Scientist: Our nanobody covers a patch of strands and flanking loops on dUTP diphosphatase from Eubacteriales, a surface that mixes hydrophobic and charged side chains.

The target sequence is: MKEIEVAVEICREGAKLPEYQNEWDSGMDVCAAEDVIIRPNETVIVPTGLKLAIPPGYEIQVRPRSGITLRTPLRISNSPGTIDAGYRDEVGIIITNTSAETGDSTEYYTVDSLGNKQGIYLIRKGDRIAQLVLQEVPRMRLKVVDSVAGIGTNRGGGFGSTGVNEREAKI

The starting binder is: QVQLQESGGGLVQPGGSLRLSCAASGSISSNYMIGWYRQAPGKQREPVAISFSSAPSQYAEPVKGRFTISRDNAQNKVYLQMNSLKPEDTAVYYCWLQHMPFVQSSWGQGTQVTVSS

Predicted structure:
């Protein structure tokens, strides 16, 4: 398995390093570096306490953890988030709480909550809130052409391009 | 950086009352969230009461109806009135502030509240 070294700086007290949870996982789980309260319809940037030096030719994508997405209204707003090779500031996870407004809710839910509970969510310091996926990224060099229709396989179809086949039905 | 300093903790009998105070080193009128957490021995810290600048205050279920959070923006203070105290309320109480949307938290040093006969 190919491994690529990524330099990491811990910039908040007690921040945790990201980790692969299983041998063949595609991403490392990353933790919140602070307690964060997120109200319904609120978007926040959850700090990780990590700064990364990603080598040229690579990026890191911030992707959701499926359990959180399945069982809570928490969403990573810009998933997949992109951390470019030149980015040197603290990694933040942009999270929206998509709950409906619940008025004077008296209960704080967490990443461990079940049943898609609607209300105020507490992310605790140390909660695994996302995964980081290292991705090799070649650079594009564009070649302007008159038409792409004759290059490679044109599968046809898509929105608005299937009309020829539909109109061949009997009158 | 906003600094937070708590006061008003102590020993109290069950059924008694305490008023916690938190003094902020800067204006709290521009903050989105300020309030109180607590941490009992051997437990994780938890939010107790949160004051929002433009929304009703929120309370943890075990303290609802017994605790009241209030603000004095002119003096940059936040208060927690704790009534009908129970042994389960024994904890270190922390004043806490969350800046938004780029989360940066400020914490006080904590004040001990002990409820026992």

Numbering runs sequentially along each chain, without an antibody scheme. What are the answers based on?

Colleague: Every structure and binding effect here is computed, not measured. Each step is compared with the parent sequence, the best design up to that point.

Scientist: The binder's Phe52, in CDR2, rests against target Arg39. Is isoleucine in place of Phe52 tolerated without loss of affinity?

Colleague: Yes, predicted affinity is about unchanged, and the parent sequence stays. Isoleucine also lies against Arg39, so that contact apparently needs no aromatic ring.

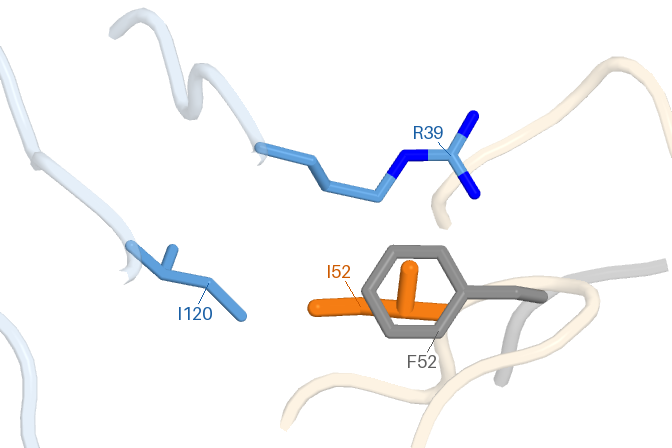
Isoleucine in place of Phe52 near target Arg39 and Ile120, with the old side chain gray, the new one orange and target residues blue. Dashes in these pictures mark polar contacts in a single prediction; the text goes by what most predictions agree on, which may be fewer bonds.

Scientist: Our Ser105, in CDR3, hydrogen-bonds to target Glu34. Is alanine in place of Ser105 an improvement or a regression?

Colleague: A large predicted regression. No reliable binding position emerges. Alanine lacks the hydroxyl, which probably anchors this end of the loop to the carboxylate.

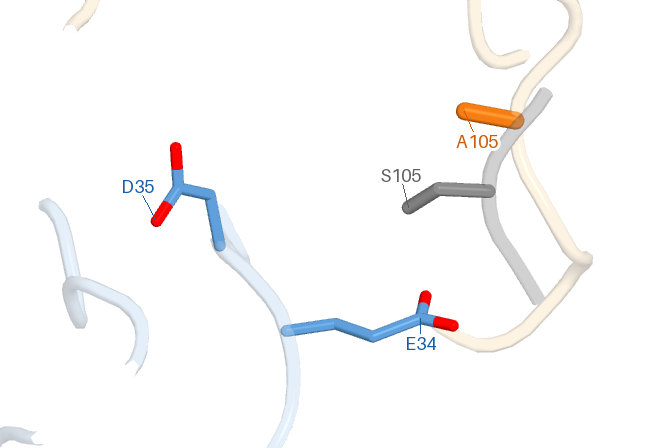
Alanine in place of Ser105, beside target Glu34 and Asp35.

Scientist: Our Gln104, also in CDR3, just grazes target Arg12. Would arginine in place of Gln104 hurt the binder's grip?

Colleague: No, the predicted grip improves greatly, and this becomes the parent sequence. Arginine sits near Arg12, a like charge, which cannot explain the gain. However, our Val103 now reaches target Val44, and our Ser105 adds a backbone hydrogen bond to Glu34, so the loop may settle better.

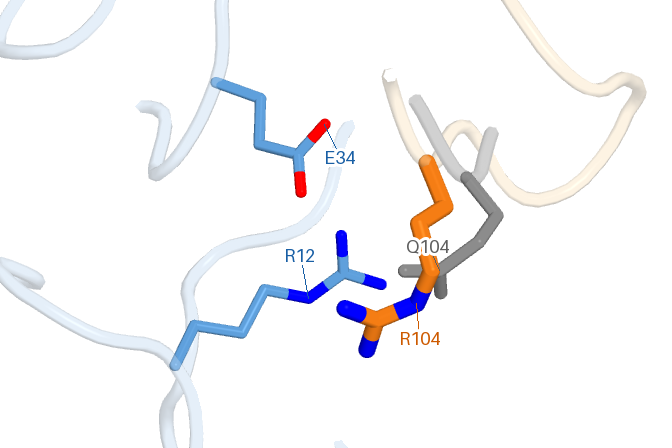
Arginine in place of Gln104, near target Arg12 and Glu34.

Scientist: Take leucine in place of Phe52, lysine in place of Tyr59 and glycine in place of Gln98. Phe52 now touches target Arg39 and Ile120, while Tyr59 in CDR2 brushes target Thr106 and Tyr108. Gln98 in CDR3 contacts target Ile37 and hydrogen-bonds to its backbone. True or false: these edits weaken binding.

Colleague: True, predicted binding is much weaker, with no dependable docking. Glycine cannot make Gln98's side-chain bond, a plausible cause, but the three edits aren't separated.

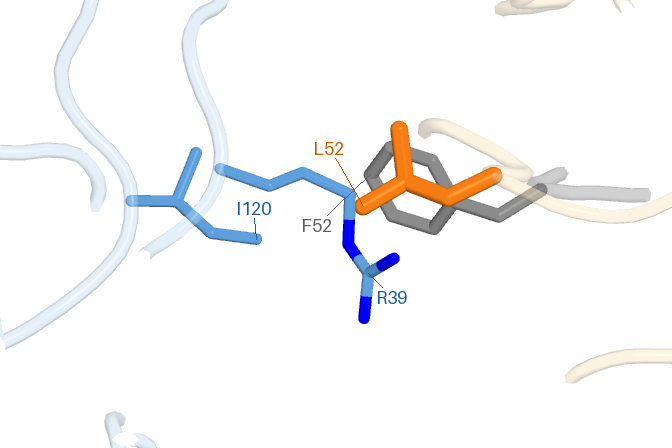
Leucine in place of Phe52, overlaid on the parent's pose by target Arg39 and Ile120.

Scientist: Now glycine in place of Phe52, glutamine in place of Phe102 and glutamate in place of Arg104. Phe102, in CDR3, lies against target Ile45, Pro47, Glu90 and Gly92, and the other two sit as before. Are these tolerated?

Colleague: No, predicted affinity falls sharply. Glu104 forms a salt bridge with target Arg12, but Gly52 hardly reaches Arg39, Gln102 keeps only Ile45, and our Ser105 loses its backbone bond. One new charge pair seemingly cannot repay those combined losses.

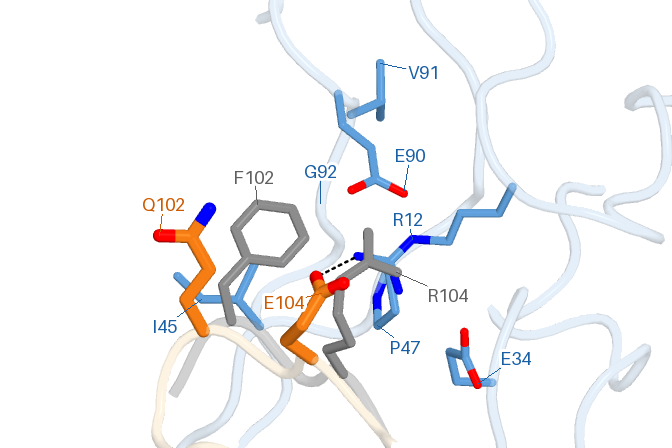
Glutamine in place of Phe102 and glutamate in place of Arg104, with target Arg12, Ile45, Pro47 and Glu90.

Scientist: With Arg104 present, our Ser105 holds target Glu34 through both backbone and side chain. Is alanine in place of Ser105 an improvement or a regression here?

Colleague: Again a large predicted regression, without a convincing complex. Alanine could still offer the backbone bond, so the hydroxyl appears to matter in both backgrounds.

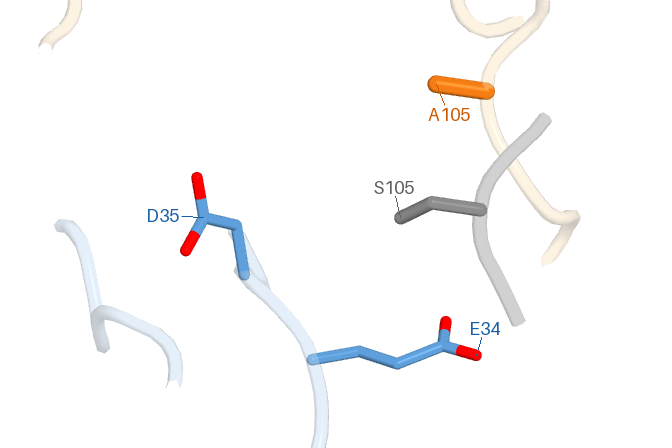
Alanine in place of Ser105, next to target Glu34 and Asp35.

Scientist: Our Pro101, in CDR3, makes a backbone-to-backbone hydrogen bond with target Ile45. Would phenylalanine in place of Pro101 hurt the grip?

Colleague: Yes, it is expected to weaken binding greatly, and the binder finds no clear seat. Proline's ring restricts the backbone and may hold its carbonyl ready for that bond.

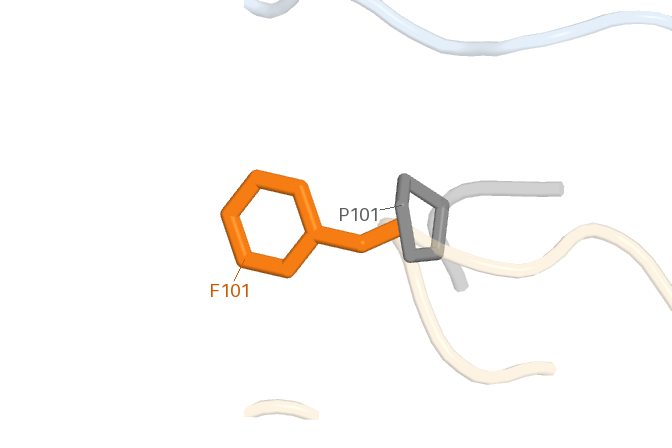
Phenylalanine in place of Pro101, with no target residue close enough to draw.

Scientist: Our Met100, next door, leans on target Val44. True or false: phenylalanine in place of Met100 makes a weaker binder.

Colleague: False, predicted binding barely shifts, so the parent sequence stands. The ring also covers Val44, and our Gln58 gains a hydrogen bond to the backbone of target Glu107. Either hydrophobic side chain seems to serve.

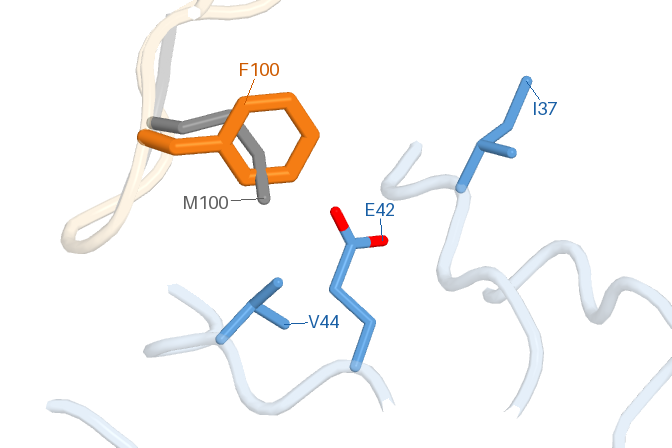
Phenylalanine in place of Met100, among target Ile37, Glu42 and Val44.

Scientist: Is alanine in place of Pro101, the backbone partner of target Ile45, tolerated?

Colleague: No, much of the predicted affinity is lost, and the placement becomes uncertain. Since a small residue fares like a large one, lost rigidity is a likelier cause than crowding.

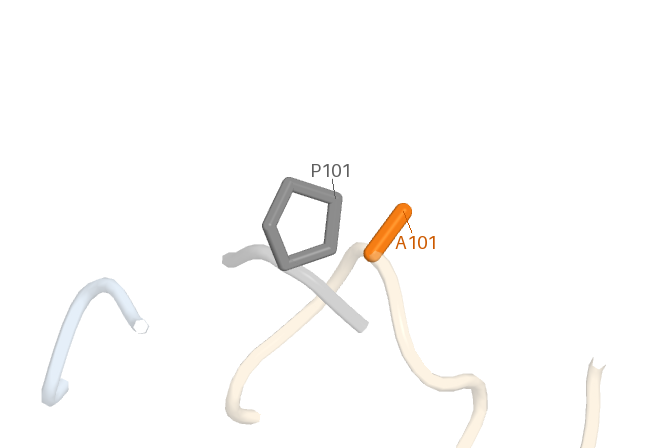
Alanine in place of Pro101, overlaid on the parent's pose with no target residue near enough to show.

Scientist: At that same backbone contact, is arginine in place of Pro101 an improvement or a regression?

Colleague: A steep computed regression, with no trustworthy pose. Aromatic, small and charged replacements all fare poorly, which points to proline's effect on loop shape.

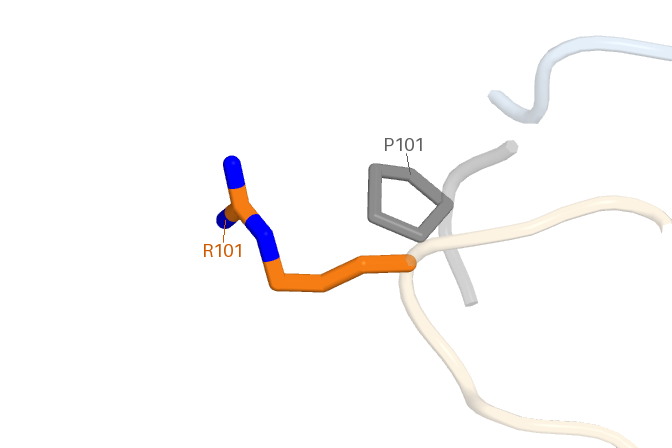
Arginine in place of Pro101, overlaid on the parent's pose with no target residue in drawing range.

Scientist: Consider arginine in place of Met33, methionine in place of Gln98 and isoleucine in place of Pro101. Met33, in CDR1, touches target Ile37 and Arg39. The others bond to the backbones of target Ile37 and Ile45, respectively. Would this hurt the grip?

Colleague: Yes, the modelled grip is far weaker. Arg33 forms a salt bridge with target Glu42 and bonds to Ile37's backbone, while our Phe52 also reaches Ile37. But Met98 only touches target Val36, Ile101 has no lasting contact, and our Met100 and Phe102 lose packing. CDR3 seems to peel away, though no single edit can be blamed.

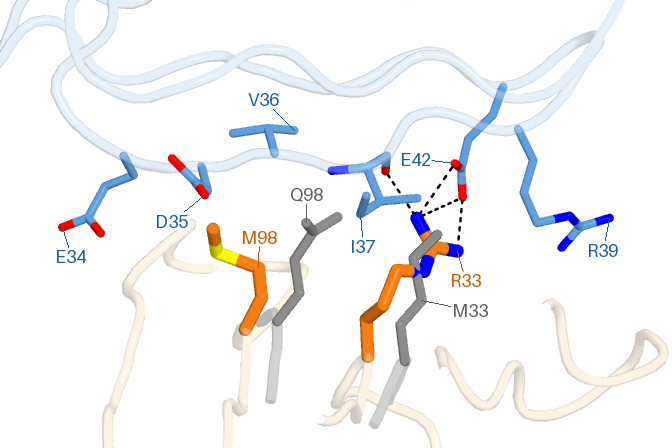
Arginine in place of Met33 and methionine in place of Gln98, around target Val36, Ile37, Arg39 and Glu42.

Scientist: Our Gln98 both touches target Ile37 and bonds to its backbone. True or false: phenylalanine in place of Gln98, alone, weakens binding.

Colleague: True, by a wide predicted margin, and no firm arrangement appears. Like glycine and methionine, phenylalanine lacks the amide, so that hydrogen bond probably matters.

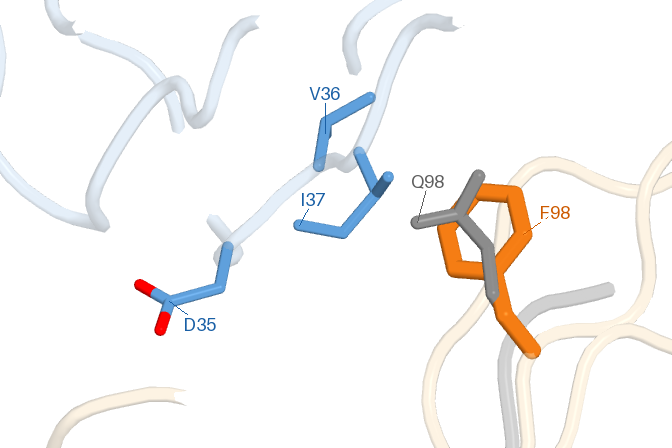
Phenylalanine in place of Gln98, overlaid on the parent's pose beside target Asp35, Val36 and Ile37.

Scientist: What about tyrosine in place of Ala55, isoleucine in place of Pro101 and glutamine in place of Arg104? Ala55, in CDR2, has no regular target contact, Pro101 pairs with target Ile45, and Arg104 sits near target Arg12. Is affinity preserved?

Colleague: No, predicted affinity drops heavily, and the docking is unresolved. Losing proline and undoing the arginine edit could each contribute, so we learn little about position 55.

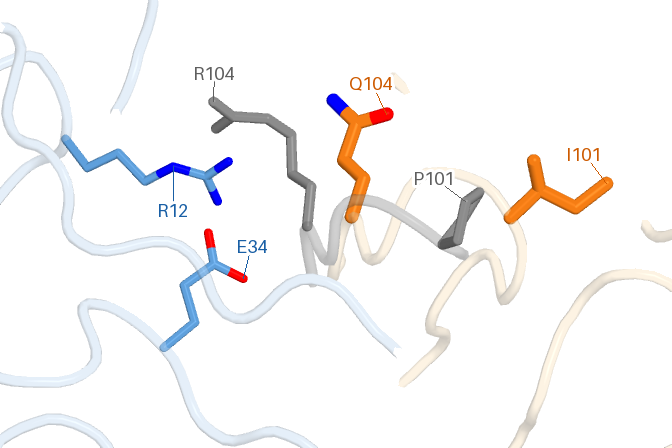
Isoleucine in place of Pro101 and glutamine in place of Arg104, overlaid on the parent's pose near target Arg12 and Glu34.

Scientist: Take histidine in place of Met33, glutamate in place of Phe52 and alanine in place of Gln58. Met33 touches target Ile37 and Arg39, and Phe52 touches Arg39 and Ile120. Gln58, in CDR2, lies against target Tyr108 and Ile120, with hydrogen bonds to the target's Ser105 and Tyr108. Improvement or regression?

Colleague: A predicted improvement, and all three edits enter the parent sequence. His33 keeps both contacts and hydrogen-bonds to target Glu42, while Glu52 forms a salt bridge with Arg39. Ala58 retains its packing and backbone bond with Tyr108, and our Tyr59 gains a backbone pairing with target Thr106. Better matching of the charged surface may help, but the credit belongs to the set.

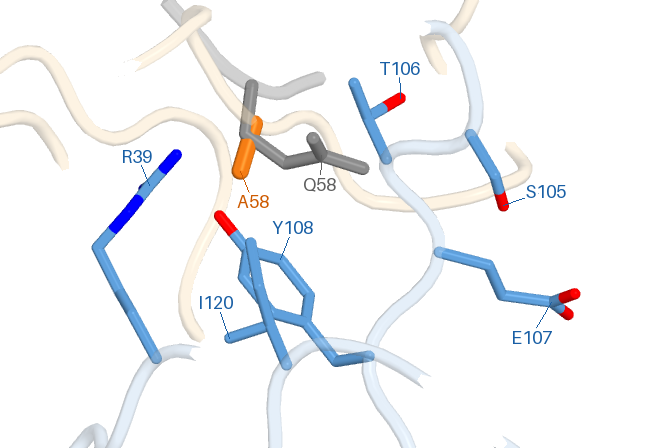
Alanine in place of Gln58, near target Ser105, Thr106, Tyr108 and Ile120.

Scientist: Consider tyrosine in place of Ile50, threonine in place of Ser57 and threonine in place of Val103. In CDR2, Ile50 contacts target Ile37 and Tyr108, and Ser57 skims target Thr106. Val103 covers target Val36, Val44 and Pro47, with backbone bonds to Arg12 and Ile45. Would these hurt the grip?

Colleague: Yes, predicted binding weakens greatly. Tyr50 keeps both partners and Thr57 stays marginal, but our Ala58 loses its bond to Tyr108. Thr103 adds a bond to Ile45's backbone yet loses Val44, Pro47 and Arg12. A hydroxyl may suit that hydrophobic patch poorly, though this edit isn't isolated.

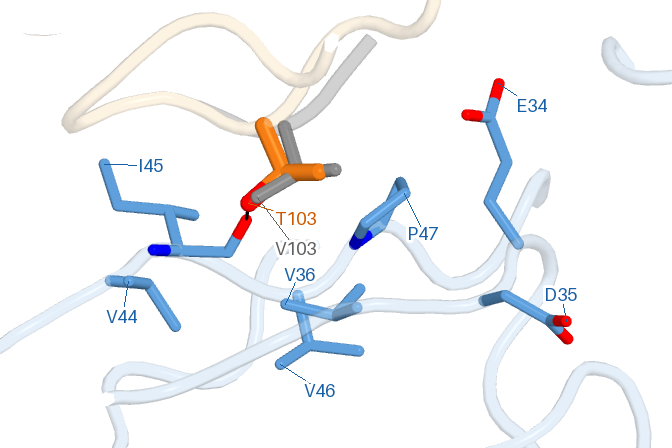
Threonine in place of Val103, among target Val36, Val44, Ile45 and Pro47.

Scientist: Now valine in place of Ile50, lysine in place of Tyr59 and leucine in place of Phe102. Ile50 spans target Ile37 and Tyr108, Tyr59 pairs with target Thr106, and Phe102 covers target Ile45, Pro47, Glu90 and Gly92. True or false: these weaken binding.

Colleague: True, the variant is predicted to be weaker. Val50 and our Ala58 both lose Tyr108, Lys59 loses the backbone pairing, and Leu102 keeps only Ile45 and Pro47. Our Val103 also leaves target Val44. Thinner packing across both loops is the likely cause.

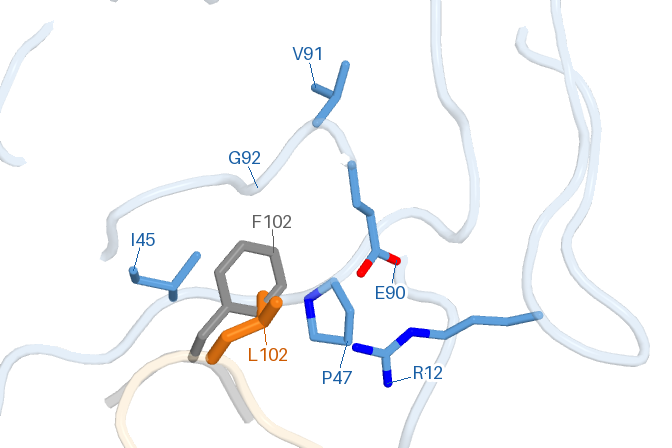
Leucine in place of Phe102, beside target Ile45, Pro47, Glu90 and Gly92.

Scientist: Which design comes out best overall?

Colleague: The one carrying His33, Glu52, Ala58 and Arg104. It is predicted to bind far better than the start, with moderate confidence in the modelled interface.

Its sequence is: QVQLQESGGGLVQPGGSLRLSCAASGSISSNYHIGWYRQAPGKQREPVAISESSAPSAYAEPVKGRFTISRDNAQNKVYLQMNSLKPEDTAVYYCWLQHMPFVRSSWGQGTQVTVSS

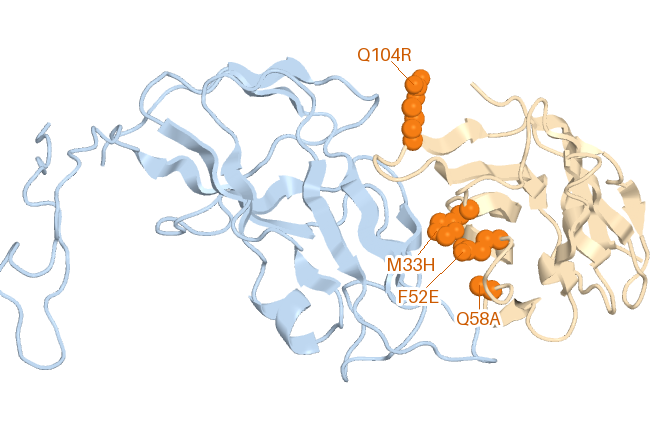
The final complex, with the target pale blue, the binder pale orange and the changed side chains as orange spheres.

Scientist: So what does this target want from a binder?

Colleague: The predictions favor a well-shaped CDR3 lying along the target's strands. Single edits support Gln98 bonding to target Ile37, a rigid Pro101 pairing with target Ile45, the binder's Ser105 hydroxyl at target Glu34, and arginine at 104. Position 100 accepts methionine or phenylalanine.

Combined edits suggest, less firmly, keeping hydrophobic Phe102 and Val103 over the target's Ile45 and Pro47, and Ile50 between target Ile37 and Tyr108. They also favor His33 and Glu52 facing target Glu42 and Arg39, together with Ala58 at Tyr108.

The predictions argue against replacing the proline, removing the amide at 98 or the hydroxyl at 105, and giving up CDR3 packing for a new salt bridge.